# Substitutions in a minibinder against a haloacid dehalogenase-like hydrolase

The starting design was a helical, 71-residue minibinder set against a haloacid dehalogenase-like hydrolase from Bacteria candidate phyla.

Target sequence: MKTIIFDIDGTITNMWPIEKSVLLGMLRKNTIKEIDEIYQQQTKKTYQIYNKISKEKLTQKEFYRRYNRTFLKLLINNQLPKPAKYTIVNWIISNHNLYHFVYVTGGQRLETKYVLDMLKVSKYFDFTNSLDKSNCRFAKKTGIPYKIIKRRFNNCLVITDSKNDCLGAIKTEITFIKV

Starting binder: DDFDDFDDDELQDRFDDLLDELEDEHGEALENSPRFAALTAALLASDDPKEFRRHVKDLIRELERIRRAAA

This is the structural model for those sequences.
């Protein structure tokens, strides 16, 4: 059975509204404009945006501990935005019996599960063999996350909207579809 | 090296942050490093999980060398 390796952000949904909500929940003041301005600079990971605005110097590990705690508070209080349903979600629903689905994302496990649950597709994904920040911190452009999946499954296809993800697939000799 | 005592997550974060920094600020120096290319290829070719930490540390050391040389 072919294994489909899905990107999340930009492919299944837009993760930024959720990440922005968590960032706002972590900061002491309303900083929506500052967050949007820094996000548009294209080079900022979420923890770097937080450190720049808060003037703290958290490591990624320290940041994501607080991020996940804040995410859970927002989830319990029903304060997270609903994820947008991108067109590929309908394809996933229609074809889940034909393929083995995993994801590879730079996002956190909690937020990834949230969006897949809200889009009603989480039951179609093999979370045990998927990669997120809880079990792989390498960027997809390095190819390392794709090598990890390729060691487990010998017939893989990457589906992503990202040129950097395609570069990673090329480095590991995995076929891709750029959407 | 200050990262000798890092756990695996901390090593991966260090590498990821250094790689992004160098691509943004010293992209030509990074592209022209045959040692970085060789170390990357060795990591991707390796099937030995016991060697993984060593490969990552070697990559971090090379990125730091490139950064120092470009400063």
């Amino acid at each position: 059975m072919k294994t489909i390796i899905f990107d999340i952000d930009g492919t299944i949904t837009n993760m930024w509204p959720i990440e922005k909500s968590v960032l706002l929940g972590m900061l002491r003041k309303n900083t929506i404009k500052e967050i949007d301005e820094i996000y548009q600079q294209q080079t900022k990971k979420t923890y770097q945006i937080y450190n720049k605005i808060s003037k703290e110097k958290l490591t990624q590990k320290e940041f994501y501990r607080r991020y996940n705690r804040t995410f859970l508070k927002l989830l319990i209080n029903n304060q997270l935005p609903k994820p947008a349903k991108y067109t590929i979600v309908n394809w996933i629903i229609s074809n889940h019996n034909l393929y083995h689905f995993v994801y590879v994302t730079g996002g956190q496990r909690l937020e990834t599960k949230y969006v897949l649950d809200m889009l009603k597709v989480s039951k179609y994904f093999d979370f045990t063999n998927s990669l997120d920040k809880s079990n792989c911190r390498f960027a997809k452009k390095t190819g390392i996350p794709y090598k990890i999946i390729k060691r487990r499954f010998n017939n893989c296809l990457v589906i992503t909207d990202s040129k950097n993800d395609c570069l990673g697939a090329i480095k590991t000799e995995i076929t891709f579809i750029k959407v | 090296d200050d990262f000798d005592d890092f756990d695996d997550d901390e090593l991966q974060d260090r590498f990821d942050d250094l790689l992004d920094e160098l691509e943004d600020e010293h992209g030509e120096a990074l592209e022209n490093s045959p040692r970085f290319a060789a170390l990357t290829a060795a990591l991707l070719a390796s099937d030995d999980p016991k060697e993984f930490r060593r490969h990552v540390k070697d990559l971090i050391r090379e990125l730091e060398r490139i950064r120092r040389a470009a400063a």

The binder's acidic helix 1 formed salt bridges with the target's K45, R137 and K141. Binder residues F15, F52 and V56 gathered around target F138, while L43 and L44 in helix 3 rested on target I144. All structures here, and all verdicts on binding, came from computation rather than measurement.

## A37K

The binder with A37K was predicted to match the starting design. Neither side chain at this helix 3 position made steady contact with the target, so the added charge had no obvious partner. The starting design remained the current lead.

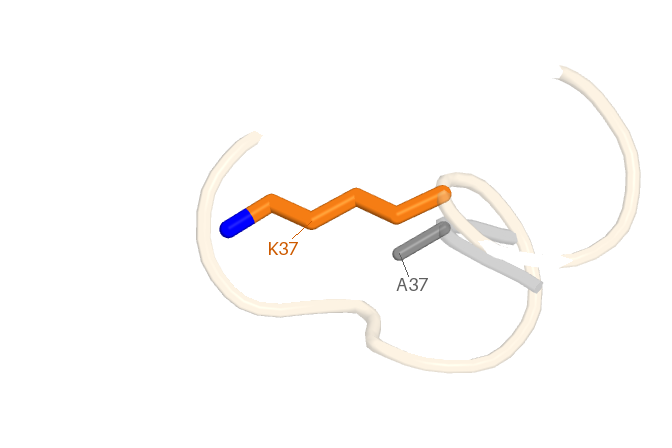
A37K, with no target residue near enough to draw; close-ups show old side chains in gray, new ones in orange and target residues in blue. Here and below, any dashes link polar atoms that lie close in one sampled model; a bond that most other predictions lack is treated as absent in the text.

## L44F

Think of L44F as neutral for predicted binding. Leucine had packed on target I144 and made a backbone hydrogen bond to K147. Phenylalanine kept both and also lay against G143 and K147, suggesting room for a larger hydrophobe but no reward for it. Leucine stayed.

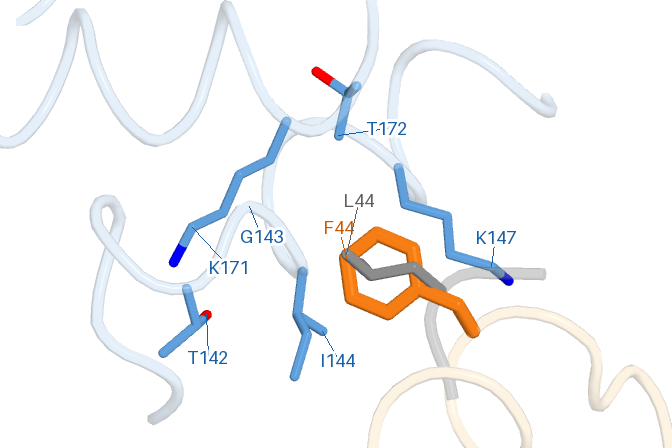
L44F beside target G143, I144 and K147.

## D7W and D17L

Relative to the current lead, this pair probably bound worse in the prediction, and it was dropped. Binder D7, in a loop, had paired with target K61, while D17 in helix 1 had a salt bridge to K45 and hydrogen bonds to Y47 and Q60. Hydrophobic side chains cannot supply those bonds, but the variant had no reliable pose, and neither substitution could be blamed alone.

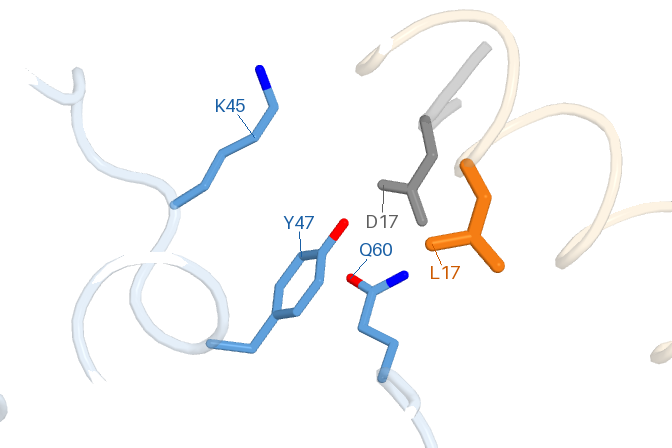
D17L with target K45, Y47 and Q60.

## F15Y

Benchmarked against the current lead, F15Y ranked higher for predicted binding and took its place. Both rings packed from helix 1 onto target F138, and binder L44 gained contact with target G143. The added hydroxyl showed no hydrogen bond, so the contacts did not clearly explain the gain.

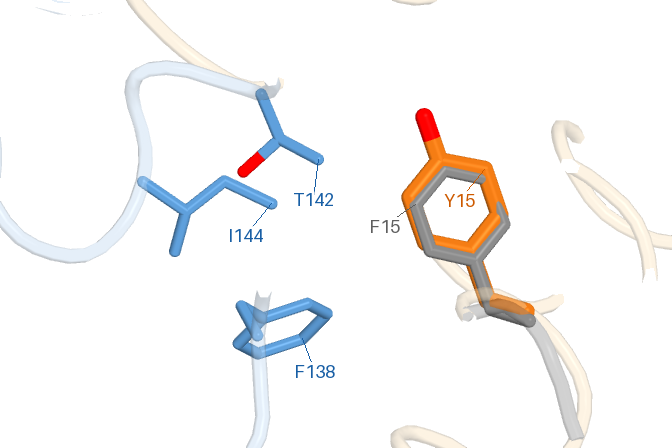
F15Y near target F138, T142 and I144.

## D17P

With D17P, the binder was expected to bind less tightly, and no dependable pose emerged. The substitution removed the carboxylate that had engaged target K45, Y47 and Q60. Proline also lacks the backbone NH a helix needs, so lost bonds, a distorted helix 1 or both could have been responsible. D17 was kept.

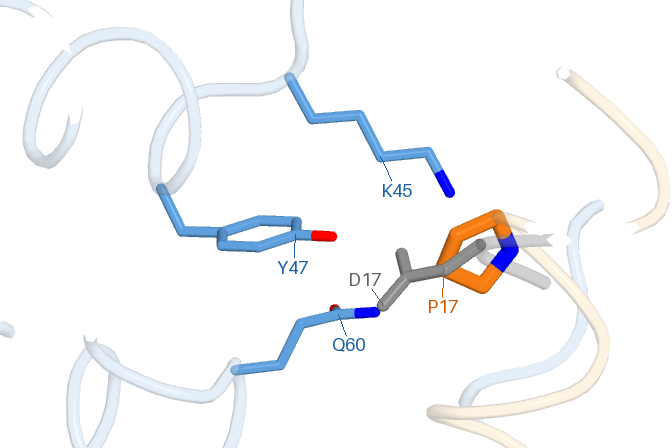
D17P facing target K45, Y47 and Q60.

## D13S

The binder with D13S was predicted to outbind the current lead and replaced it. In helix 1, serine traded aspartate's salt bridge with target R137 for a hydrogen bond and still packed on Q60. Binder D20 gained a hydrogen bond to target Q48, but D7 and D17 lost their salt bridges. Less crowding of negative charge may have helped, though the contacts gave no clear reason.

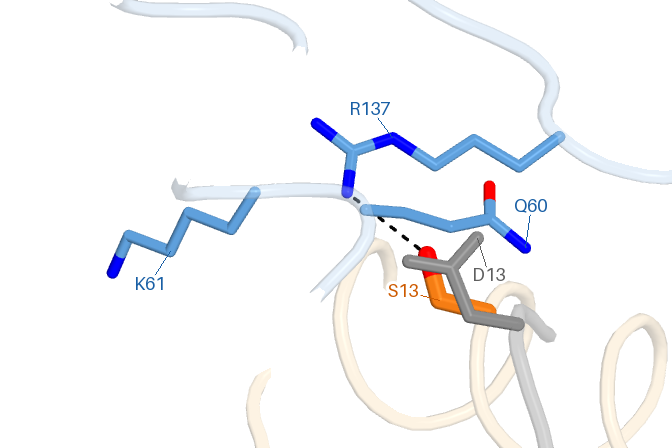
D13S among target Q60, K61 and R137.

## S13D, D16N and F52Q

Think of this trio as a predicted upgrade to binding, and all three were carried forward. Restoring D13 recovered its salt bridge with target R137, and those of binder D7 and D17 returned too. In helix 4, Q52 gave up phenylalanine's packing on target F138 and I144 and only grazed K147 and R151.

Binder D16 had bonded to target K45 and Q60. N16 instead hydrogen-bonded to the backbone of R137 and A139 and packed on F138 and A139. An amide can donate hydrogen bonds where a carboxylate cannot, which plausibly suited this target loop, although its contribution was not isolated.

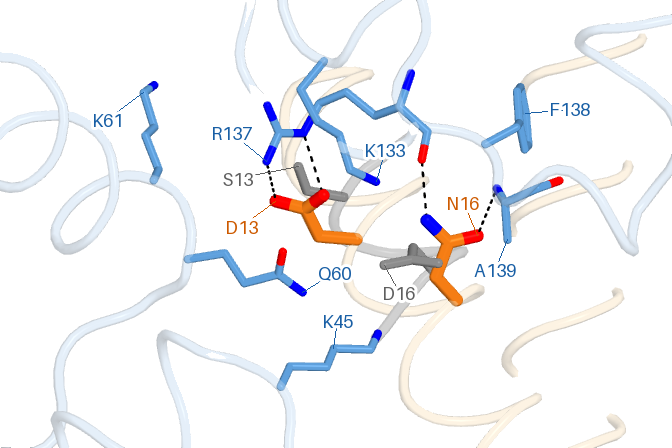
D16N and S13D with target K45, Q60, R137, F138 and A139.

## E10D

Relative to the current lead, E10D was predicted to bind worse and was discarded. The shorter acid formed a salt bridge with target K61, which glutamate had only brushed. However, binder Q12 lost its backbone hydrogen bond and packing with target R137, and D13 lost its packing there. The new ion pair may have cost helix 1 a better fit on R137.

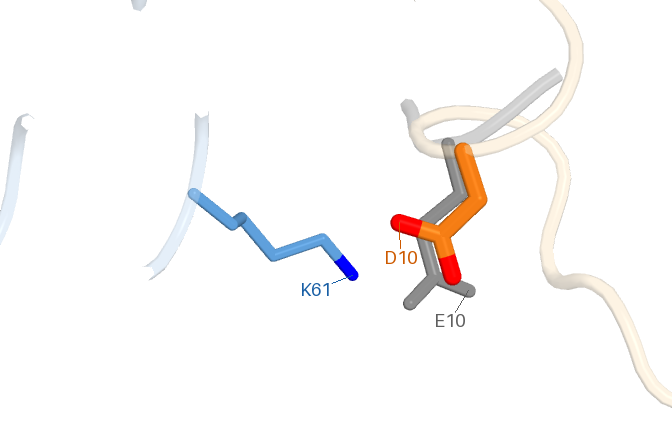
E10D next to target K61.

## S46V and L59A

Benchmarked against the current lead, this variant ranked higher for computed binding and succeeded it. Binder S46, in the loop after helix 3, had made backbone hydrogen bonds to target K147 and R151, whereas valine hardly reached R151. Position 59 in helix 4 had no steady target contact either way. Binder Q52 now packed on target F138, perhaps through a small repositioning that could not be assigned to either substitution.

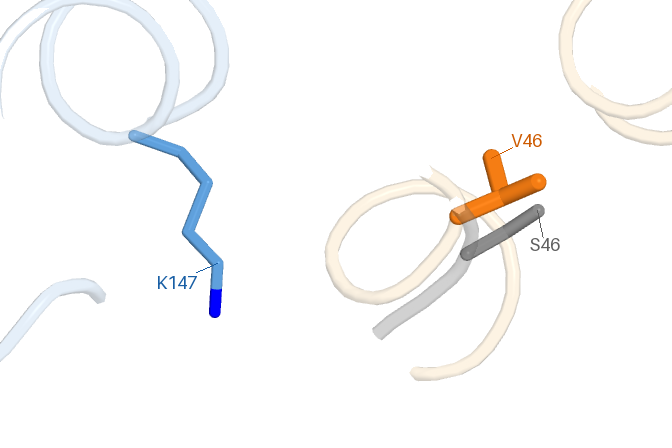
S46V near target K147.

## N32S

With N32S, the binder was expected to bind about as tightly, so the current lead stood. Neither small polar residue at this helix 2 position held any contact with the target. Binder V46 picked up a backbone hydrogen bond to target R151 without apparent benefit.

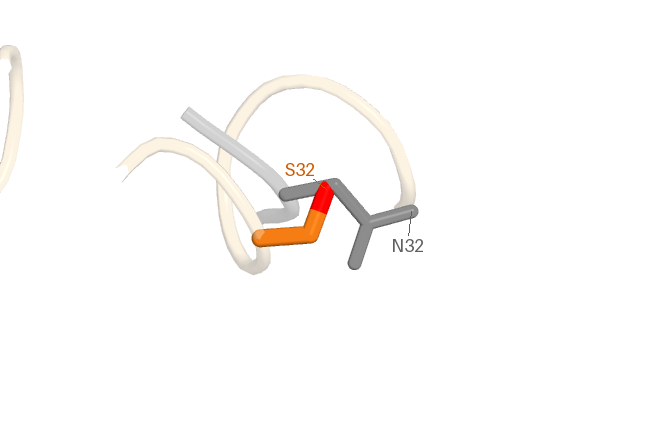
N32S, with no target residue close enough to be drawn.

## D20P

The binder with D20P was predicted to underperform the current lead by a wide margin and was rejected. D20 had bridged target K45 and K141, tying helix 1 to both sides of the site. Proline removed that charge and probably disturbed the helix, though the variant could not be placed with confidence.

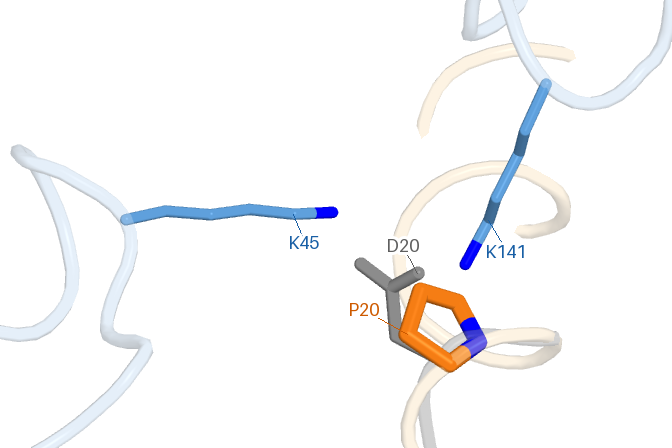
D20P laid onto the earlier design's pose, with target K45 and K141.

## D20P and Q52K

Think of this pair as a large downgrade to predicted binding, again without a trustworthy pose. Besides removing binder D20's salt bridges, it put lysine where Q52 had packed on target F138. D20P alone had already done severe damage, so little could be learned about Q52K. Neither was kept.

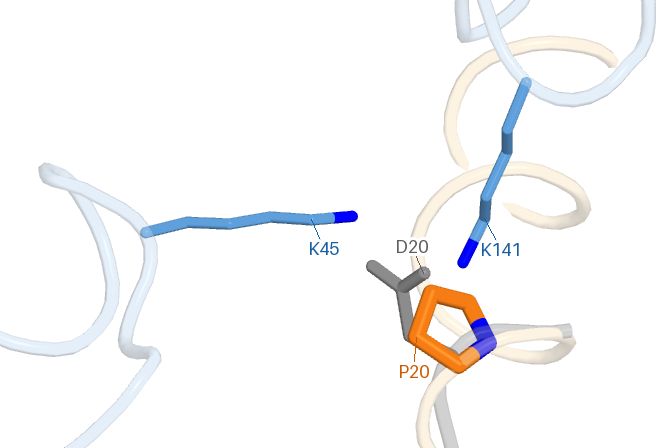
D20P overlaid on the earlier design's pose, beside target K45 and K141.

## T40A and A45R

Relative to the current lead, this helix 3 pair was predicted to bind better, and both were adopted. Position 40 had no steady target contact before or after, and R45 only skimmed target K147, which alanine had not engaged. Binder V46 gained a backbone hydrogen bond to K147. Alanine favors helices more than threonine does, so an indirect effect was possible, but the credit could not be divided.

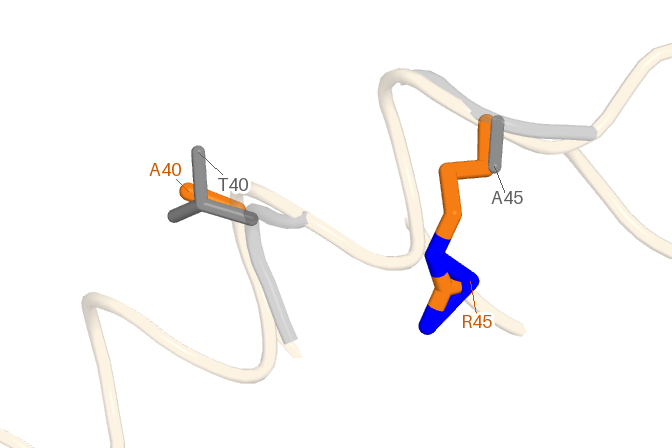
A45R and T40A, with no target residue within drawing range.

## L44A and V46L

Benchmarked against the current lead, this variant ranked far lower for predicted binding and was set aside. Binder L44 had packed on target G143, I144, K147 and K171, and alanine kept only faint contact with the patch. L46 made its backbone hydrogen bond to R151 instead of K147, while binder D47 lost its salt bridge to K147. Lost packing was a likely contributor, although the loop changed too.

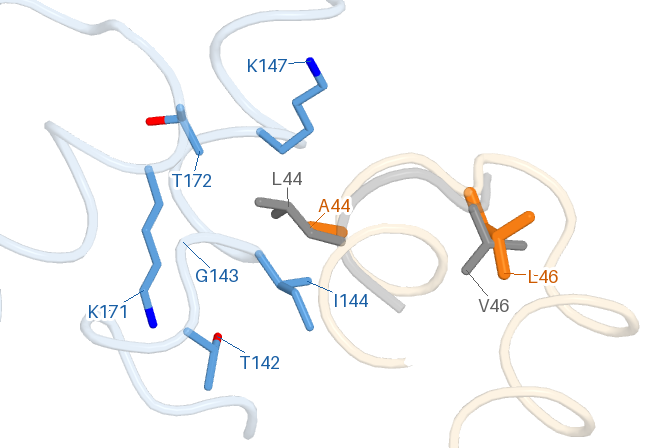
L44A and V46L with target G143, I144, K147 and K171.

## L44V and R45Y

With L44V and R45Y, the binder was expected to bind far less tightly, and neither was retained. Valine packed only on target K147 and lost leucine's backbone hydrogen bond, while Y45 merely brushed K147 and K171. Binder Q52 also lost its packing on target F138. Valine's shorter reach and weaker helix preference may have mattered, but R45Y could have contributed.

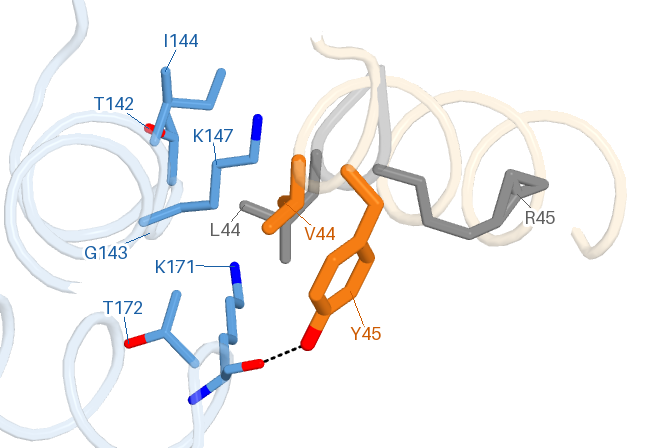
L44V and R45Y by target G143, I144, K147 and K171.

## E23Y and L44H

The binder with E23Y and L44H was predicted to fall far short of the current lead, which stayed. In helix 1, Y23 still packed on target K141 but lost glutamate's salt bridge. H44 preserved most of leucine's contacts, and binder Q12 lost a hydrogen bond to the target's F138 backbone. The missing charge, a polar ring against target I144, or both might explain the drop.

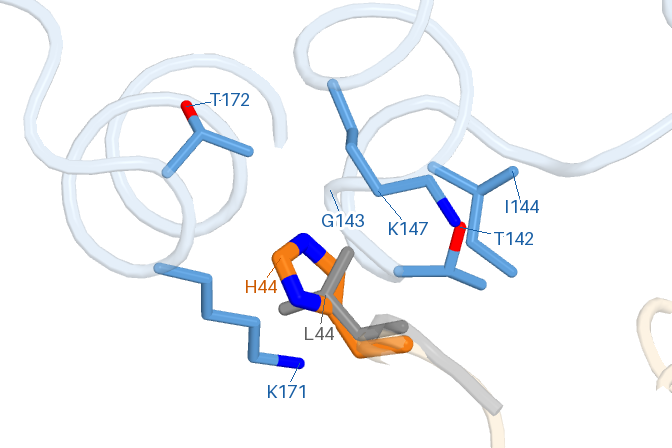
L44H against target G143, I144, K147 and T172.

## D24K

Think of D24K as neutral for predicted binding. Aspartate in helix 1 had packed on target T43, which lysine scarcely touched. With no salt bridge to lose, this position apparently tolerated charge reversal. The substitution was not kept.

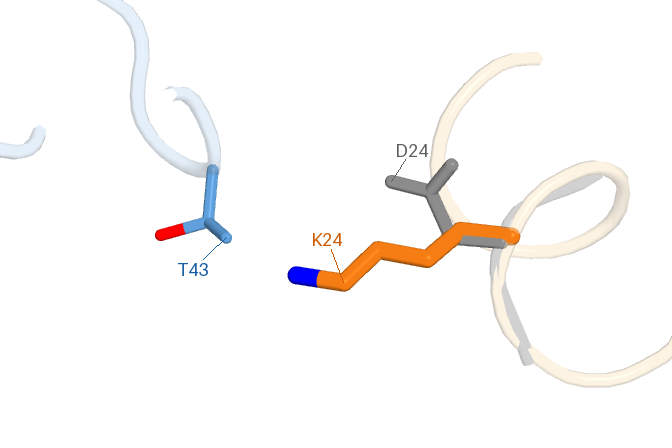
D24K beside target T43.

## The resulting design

The best design carried F15Y, D16N, T40A, A45R, S46V, F52Q and L59A. It was predicted to bind far better than the start, with a confidently modelled interface.

Final binder: DDFDDFDDDELQDRYNDLLDELEDEHGEALENSPRFAALAAALLRVDDPKEQRRHVKDAIRELERIRRAAA

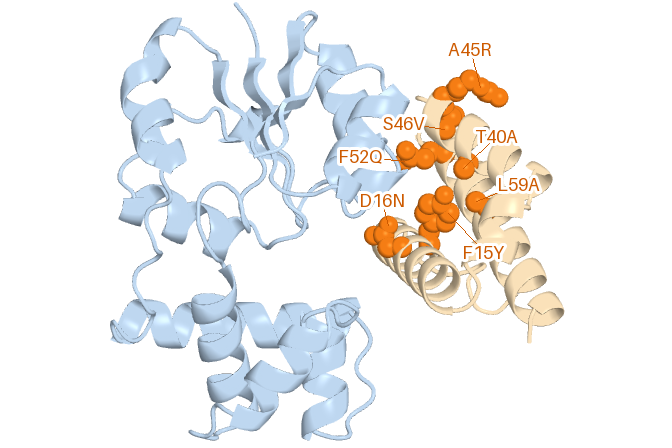
The final complex, with the target pale blue, the binder pale orange and side chains that differ from the start as orange spheres.

## What this target wanted

The predictions favored an acidic helix 1, with binder D17 facing target K45, Y47 and Q60, D20 between K45 and K141, and E23 on K141. The target's R137 to A139 loop was held by binder Q12 and N16, whose amides bonded to its backbone, and by aromatic Y15 on F138. Position 13 could engage target R137 with either aspartate or serine.

At binder position 44, the predictions favored a sizeable hydrophobe, leucine or phenylalanine, over target G143 and I144, with D47 nearby pairing with K147 and R151. Smaller or polar residues at 44 fared badly, though always alongside another substitution. The predictions also argued against proline in helix 1, removing its central acids, and shortening E10 for a salt bridge at the expense of contacts with target R137.